# Fitting a minibinder to steroid delta-isomerase

The surface we are looking at, on a steroid delta-isomerase from Actinomycetes, combines hydrophobic side chains from helix and strands with loops that carry prolines and aspartates.

Here is the target: MTHTAEITRDIAVSAVTRYLEAIARASSSAEIAALYADGATLEDPVGSDPVRGRDAIAEFFGPLTQARRETELLGFRHSGSAAAFHFRVRTYTPDGVVEIEPFDVMTFTAEGLITSAKAYWSPDDVRIV

And here is our starting minibinder, 83 residues long: SREEAEKVKDQARELFARRKELIKKEGKYDDASLEIEPADKGKYNIKVKLYRGGDVKKVIRTKKTPWEVIMFLALELPWISAQ

Computed backbone of the complex, before any changes:
């Protein structure tokens, strides 16, 4: 088992804030992927095949960055090297607004780069308004 | 699971029905079809055909996670169908 050093709450809050701002405002998926450590993993949603490494993570986020987006933090907890948080993402599409409110658990390096991310949501959680 | 797969397919079909009506209004294509089936590791194989006059004019094949299915139908397909 690989251990990530404990981080302060302030570092965790800052990392999650940067993540949510990037999801909302990044002009390219490379900007989002840059928030991940080398070799980081992403399960989104949990149960899907993990995405590994910055290039694959950038590919994963590519479609998102083509639309207007908004994010809002709804809840947050820090423990050790990890944060668990609940947030809303709205994506504005020709078909309407796609809204999901996932719960994520992320772990971080001491510098605040994401080492693992797991997003908890299912098809039943997706709203199209 | 089988139940989860049917929910993903149902949501995709509902979104596609709205997408298809927008495609038809644009006028470049007069019909469209969606095939979606489970694939390995929680992903789904998607095939979309765009028609004009009964002829298939474009075929799109892709493999996506459940979230990516929604994003493909809502964001990527509109750009493809407009070209």
């Amino acid at each position: 088992m690989t251990h990530t050093a404990e981080i302060t709450r302030d570092i965790a809050v800052s990392a999650v804030t940067r993540y949510l701002e990037a999801i909302a405002r990044a002009s390219s998926s490379a900007e989002i992927a840059a928030l991940y450590a080398d070799g980081a993993t992403l399960e989104d949603p949990v149960g899907s095949d993990p995405v590994r490494g910055r290039d694959a993570i950038a590919e994963f986020f590519g479609p998102l960055t083509q639309a207007r987006r908004e994010t809002e933090l709804l809840g947050f907890r820090h423990s050790g090297s990890a944060a668990a948080f609940h947030f809303r993402v709205r994506t504005y599409t020709p078909d309407g607004v796609v809204e999901i409110e996932p719960f994520d658990v992320m772990t971080f390096t001491a510098e605040g780069l994401i080492t693992s991310a797991k997003a908890y949501w299912s098809p039943d959680d997706v709203r199209i308004v | 699971s089988r139940e989860e797969a049917e929910k993903v397919k149902d949501q995709a079909r509902e979104l596609f029905a709205r997408r298809k009506e927008l495609i038809k209004k644009e006028g470049k294509y007069d019909d469209a079809s969606l095939e979606i089936e489970p694939a390995d590791k929680g992903k789904y194989n998607i095939k979309v055909k765009l028609y004009r006059g009964g002829d298939v004019k474009k075929v799109i094949r892709t493999k996506k996670t459940p979230w990516e299915v929604i994003m493909f139908l809502a964001l990527e397909l509109p750009w493809i169908s407009a070209q």

All the structures and binding effects we discuss are computed, not measured. Each trial is compared with the running best, initially this starting design. Substitutions are always in the binder.

## 1. L75->F and E76->I

We begin in helix 2, enlarging a leucine and making its acidic neighbor hydrophobic. The starting design has no reliable placement on the target, so we cannot say what its residues touch. The pair is expected to hurt. The variant cannot be placed either, and neither substitution can be singled out.

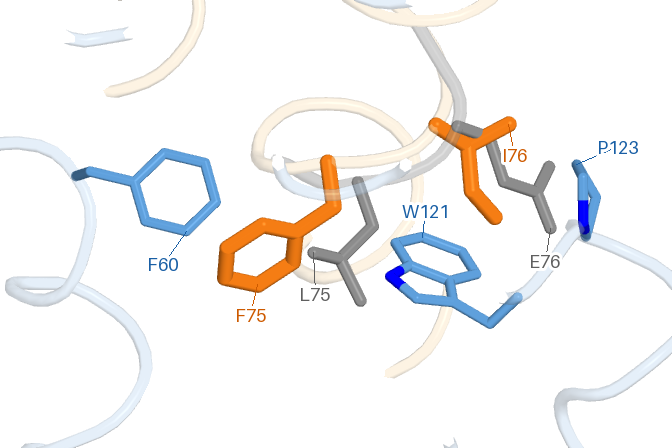
L75->F and E76->I, with the old binder overlaid on the new pose, old side chains gray, new ones orange, and target F60, W121 and P123 blue. Dashes in these pictures mark polar contacts in a single prediction; a bond that most other predictions lack is treated as absent in the text.

## 2. L73->R

In the same helix, a leucine becomes a long, positively charged arginine. This is computed to be unfavorable, with no trustworthy contacts to explain why.

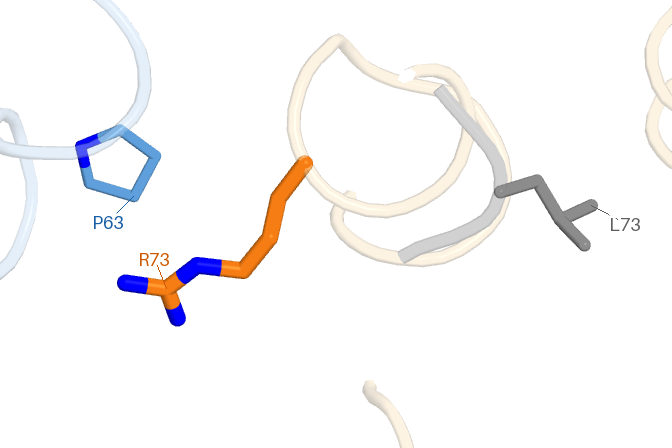
L73->R near target P63, with the old binder overlaid on the new pose.

## 3. L15->P

Over in helix 1, a leucine gives way to proline. The modelled interface deteriorates. The pose remains uncertain, but proline lacks a backbone amide hydrogen and may disturb the helix.

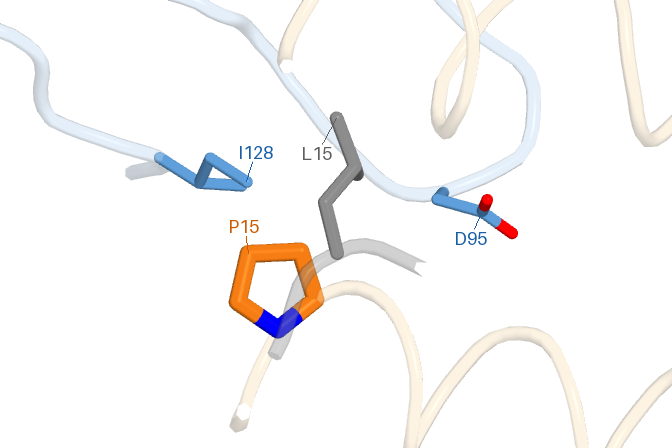
L15->P with target D95 and I128.

## 4. R19->N

One turn along, arginine becomes the shorter, neutral asparagine. This is expected to hurt. Lost reach or charge could matter, though we cannot identify a partner.

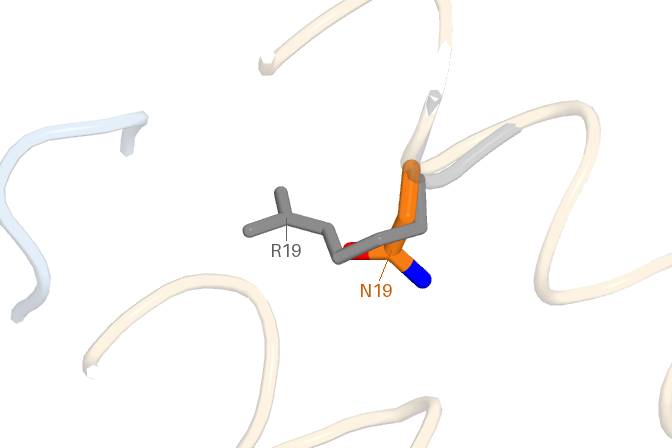
R19->N, with the old binder overlaid on the new pose and no target residue near enough to draw.

## 5. K7->F

Early in helix 1, an aromatic ring replaces a flexible lysine. The result is computed to be unfavorable. Perhaps the positive charge is useful, but there is no dependable pose to check.

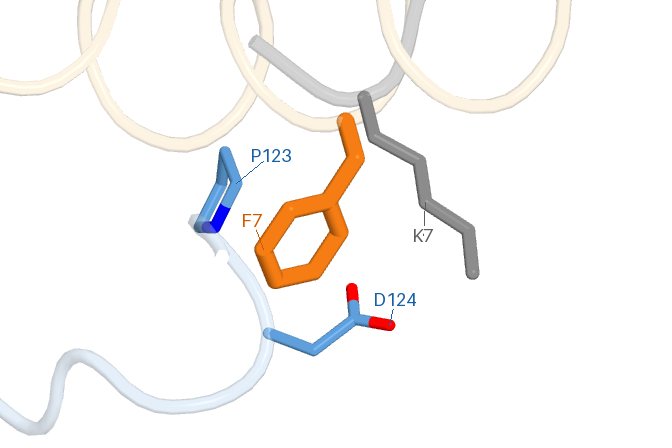
K7->F with target P123 and D124.

## 6. K41->E

Now a binder loop has a charge reversed, from positive to negative. The modelled interface deteriorates. Repulsion from the target's acidic residues is plausible, although the placement is unresolved.

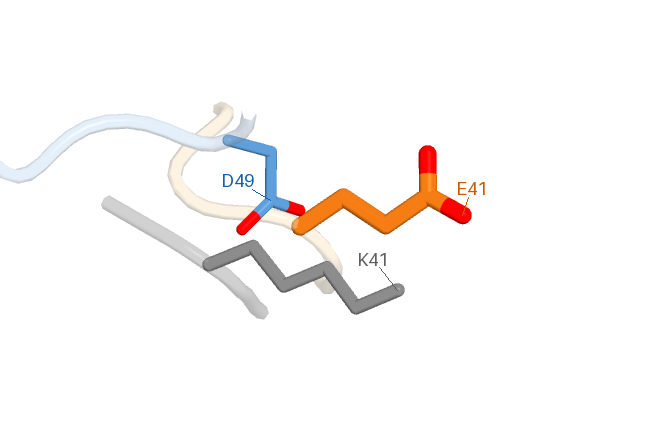
K41->E with target D49.

## 7. V8->L and R18->Y

Helix 1 takes two substitutions: valine grows by a carbon, and arginine becomes a neutral aromatic. Together they are expected to hurt. Without reliable contacts or separate variants, we cannot apportion the cost.

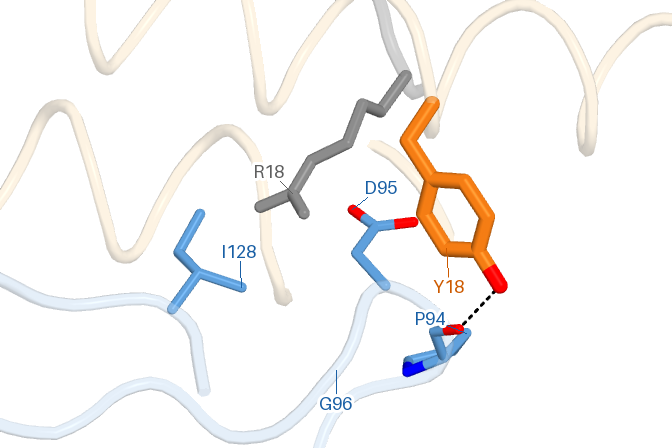
R18->Y with target P94, D95, G96 and I128.

## 8. R19->E and K43->Y

Here an arginine in helix 1 turns acidic, and a lysine in strand 2 becomes tyrosine. The combination is computed to be unfavorable. The pose is uncertain, and while the result fits trial 4 in suggesting that position 19 prefers positive charge, the tyrosine could also be responsible.

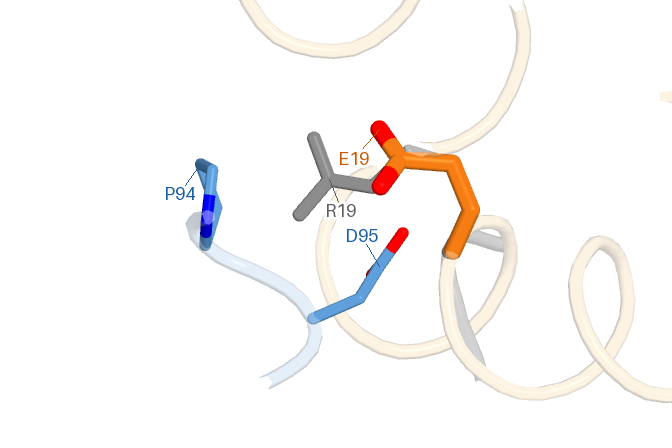
R19->E with target P94 and D95.

## 9. W67->L

In helix 2, a bulky tryptophan becomes the smaller, nonaromatic leucine. The modelled interface deteriorates. Losing a flat packing surface may be the cause, though we have no firm contacts to support that.

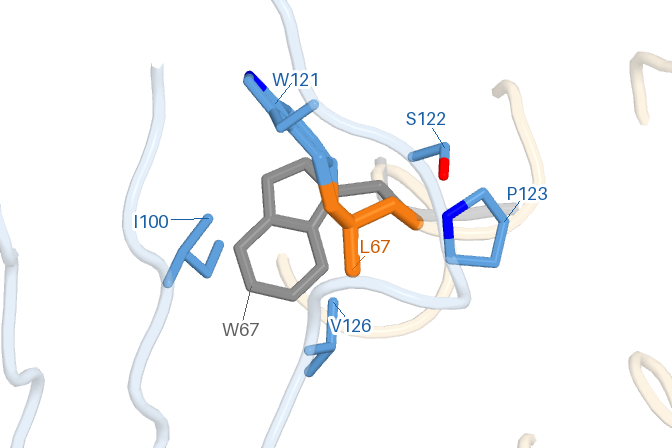
W67->L near target I100, W121, P123 and V126, with the old binder overlaid on the new pose.

## 10. L15->N

Back in helix 1, leucine becomes asparagine, similar in size but polar. The prediction is essentially unchanged, the pose stays uncertain, and we keep leucine. This suggests that proline's cost here comes from its backbone effects more than from removing leucine.

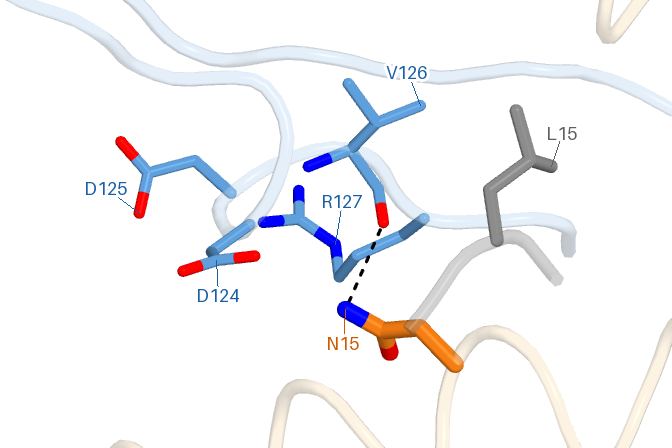
L15->N near target D124, D125, V126 and R127, with the old binder overlaid on the new pose.

## 11. E76->D

This substitution in helix 2 keeps the negative charge on a shorter side chain. It is expected to hurt. We have no contacts to go on, but aspartate's weaker preference for helices may contribute.

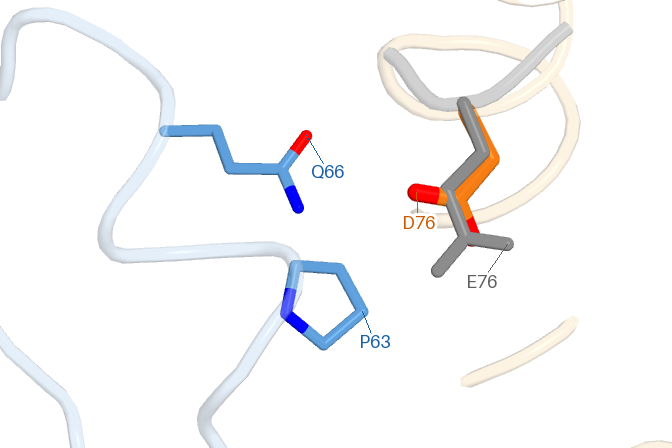
E76->D with target P63 and Q66.

## 12. P78->F

Late in helix 2, a compact, rigid proline becomes phenylalanine. This is computed to be unfavorable, and the uncertain pose offers no explanation. Our running best is still the starting design.

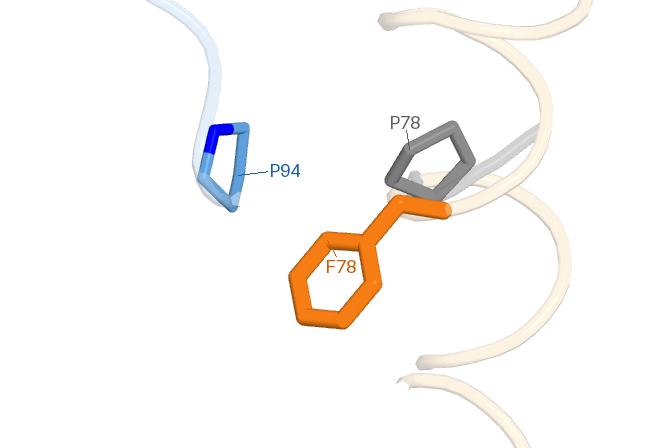
P78->F with target P94.

## 13. W67->F

At position 67 in helix 2, tryptophan's two fused rings become a single ring. The modelled interface improves greatly, and this becomes the running best.

The binder now has a well-defined pose, with its F67 nestled against target F60, I100 and W121. Recall that leucine here fares worse than tryptophan, so simply shrinking the side chain is not enough. We can infer that this hydrophobic patch favors a flat aromatic ring, but accommodates tryptophan's bulk less readily.

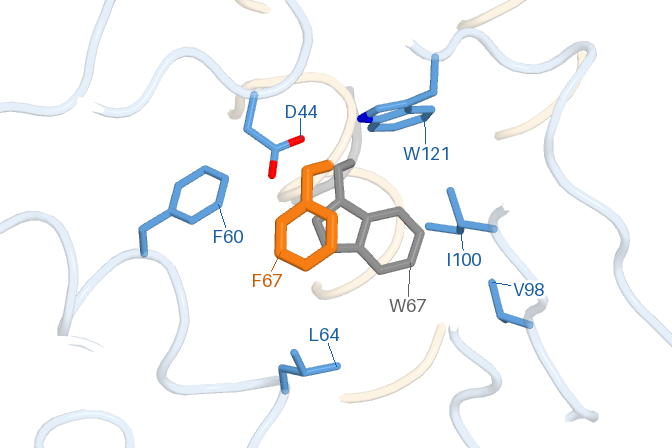
W67->F among target D44, F60, L64, V98, I100 and W121.

## 14. E14->V and E68->L

Two binder glutamates turn hydrophobic: E14 in helix 1, which rests against target I128, and E68 in helix 2, which meets target F60. The pair is expected to hurt badly, so both glutamates stay.

The new leucine still meets target F60, but the valine only grazes target I128, and binder M71 loses contact with target L64. Valine's short reach and poorer fit to helices may contribute, though neither substitution is tested alone. Notice that a hydrophobic partner does not guarantee a gain from a hydrophobic replacement.

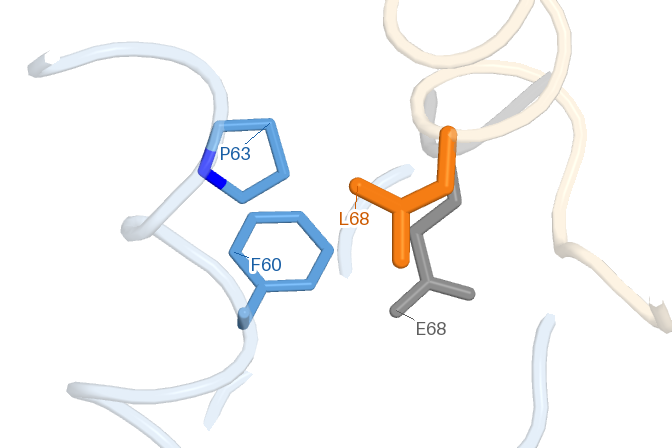
E68->L with target F60 and P63.

## 15. K7->M and P66->Y

Binder K7, in helix 1, lies against target P123 and D124, forming a salt bridge with the aspartate. Binder P66, at the start of helix 2, touches target P45. Replacing them with methionine and tyrosine is computed to be strongly unfavorable, and the running best stands.

Methionine keeps both neighbors but loses the salt bridge, while tyrosine contacts target W121, P123 and V126 instead of P45. Elsewhere, binder I70 trades target W121 for V98, binder Q11 leaves target V126, and binder K41 loses its backbone hydrogen bond to target D49. The large ring may displace its neighbors, but we cannot separate that from the lost charge.

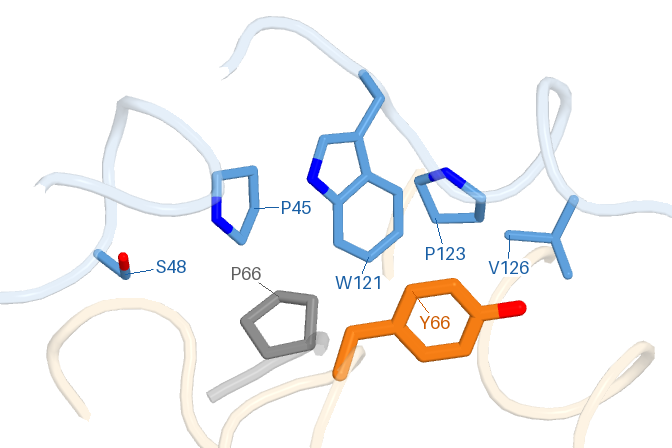
P66->Y with target P45, S48, W121, P123 and V126.

## 16. W79->K

Toward the end of helix 2, a tryptophan with no persistent target contact becomes lysine. This is expected to help, and we carry it forward alongside F67.

The lysine only brushes target Q66, which hardly explains the gain. Possibly a flexible, charged side chain suits this peripheral position better than a large ring with no partner.

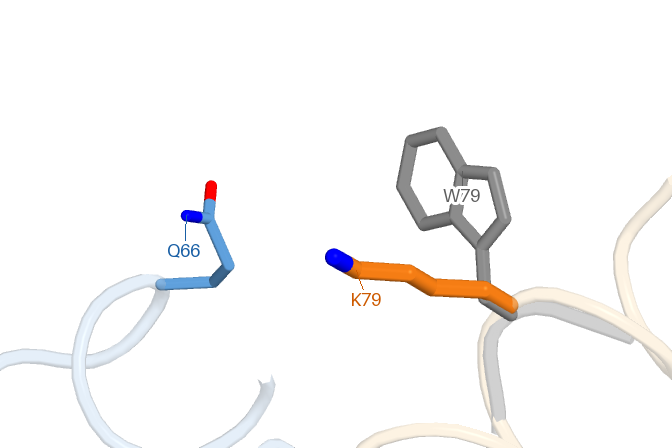
W79->K with target Q66.

## 17. R19->K

Binder R19, in helix 1, sits against target D95 and forms a salt bridge with it. Lysine offers the same charge on a smaller head group. The modelled interface deteriorates, so arginine stays.

Lysine keeps the salt bridge and adds a hydrogen bond to target T93, and binder L22 gains contact with target P94. However, binder E14 loses target I128, binder A74 loses target T93, and binder R18 loses its hydrogen bond to the backbone of target D95. Since asparagine also fares worse, arginine's reach and shape probably matter beyond its charge.

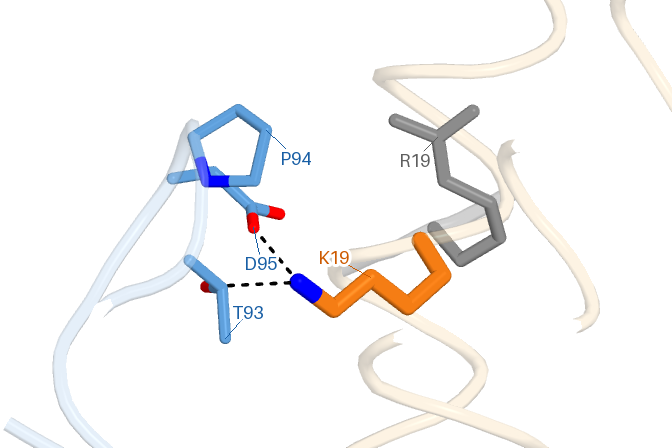
R19->K with target T93, P94 and D95.

## 18. E4->Y and Q11->L

In helix 1, binder E4 only skims target W121, S122 and P123, while binder Q11 rests on target P123 and V126. They become tyrosine and leucine. The pair is computed to be favorable, and both join the running best.

Tyrosine settles against target S122 and P123, and leucine keeps glutamine's partners while adding target I128. A ring against proline and a leucine among nonpolar side chains are both plausible gains, so the credit goes to the pair.

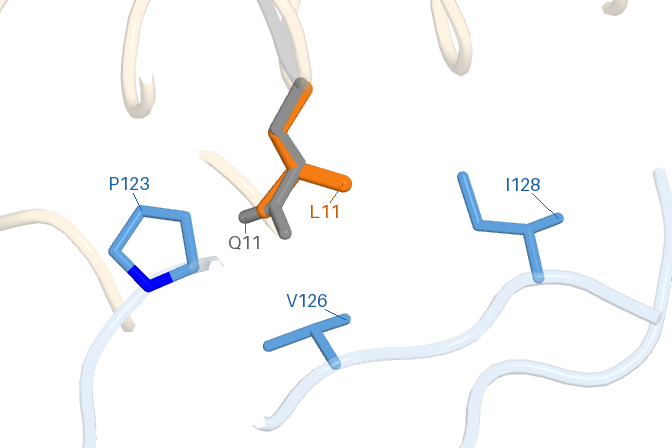
Q11->L with target P123, V126 and I128.

## 19. A74->S

Binder A74, in helix 2, touches target T93, and serine adds a hydroxyl group. The modelled interface is about as good as before, and we keep alanine.

Serine retains that contact, and binder L22 picks up target D95. The hydroxyl shows no hydrogen bond to the target, so it seems to be merely tolerated.

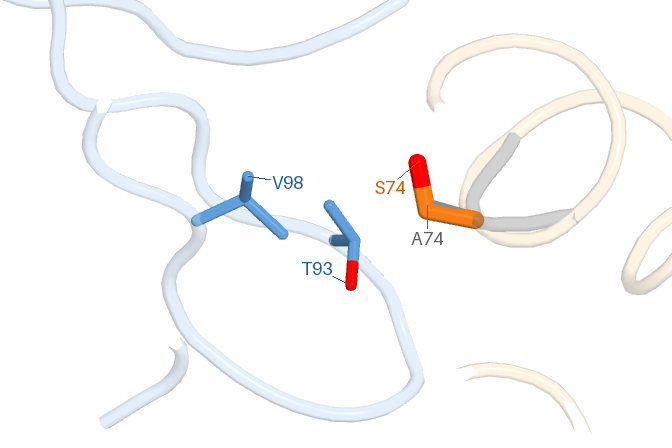
A74->S with target T93 and V98.

## What this target wants from a binder

The best design in the series carries E4->Y, Q11->L, W67->F and W79->K, and its predicted interface is confident and far better than the starting one.

Here is its sequence: SREYAEKVKDLARELFARRKELIKKEGKYDDASLEIEPADKGKYNIKVKLYRGGDVKKVIRTKKTPFEVIMFLALELPKISAQ

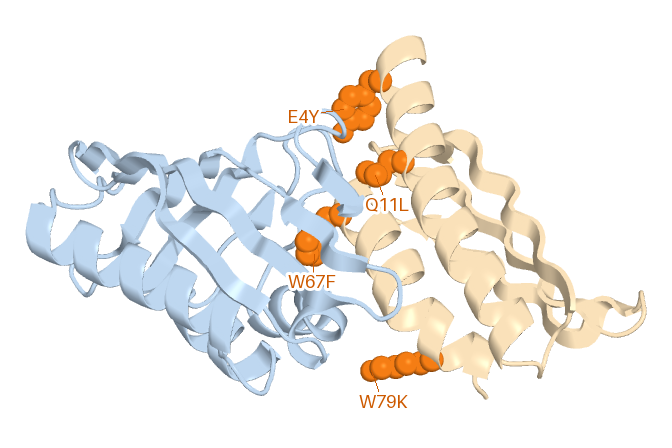
The final complex, with the target pale blue, the binder pale orange, and side chains that differ from the start as orange spheres.

Above all, the predictions favor phenylalanine at binder position 67, against target F60, I100 and W121. Along helix 2, binder P66, I70, M71, L75 and P78 extend the nonpolar contact. Position 74 accepts either alanine or serine, and peripheral position 79 prefers lysine to tryptophan.

On helix 1, they favor tyrosine at 4 together with leucine at 11, covering the target stretch from S122 to I128. They also favor positive charges facing the target's loop aspartates: binder K7 with target D124, binder R19 with target D95, and binder K43 with target D49. Binder R18 and K41 add hydrogen bonds to the target backbone.

The predictions argue against leucine or tryptophan at binder position 67, proline at 15, an acid at 41, and even lysine in place of R19. From paired substitutions, they also warn against making E14 and E68 hydrophobic, and against adding bulk at 66 while removing the charge at 7.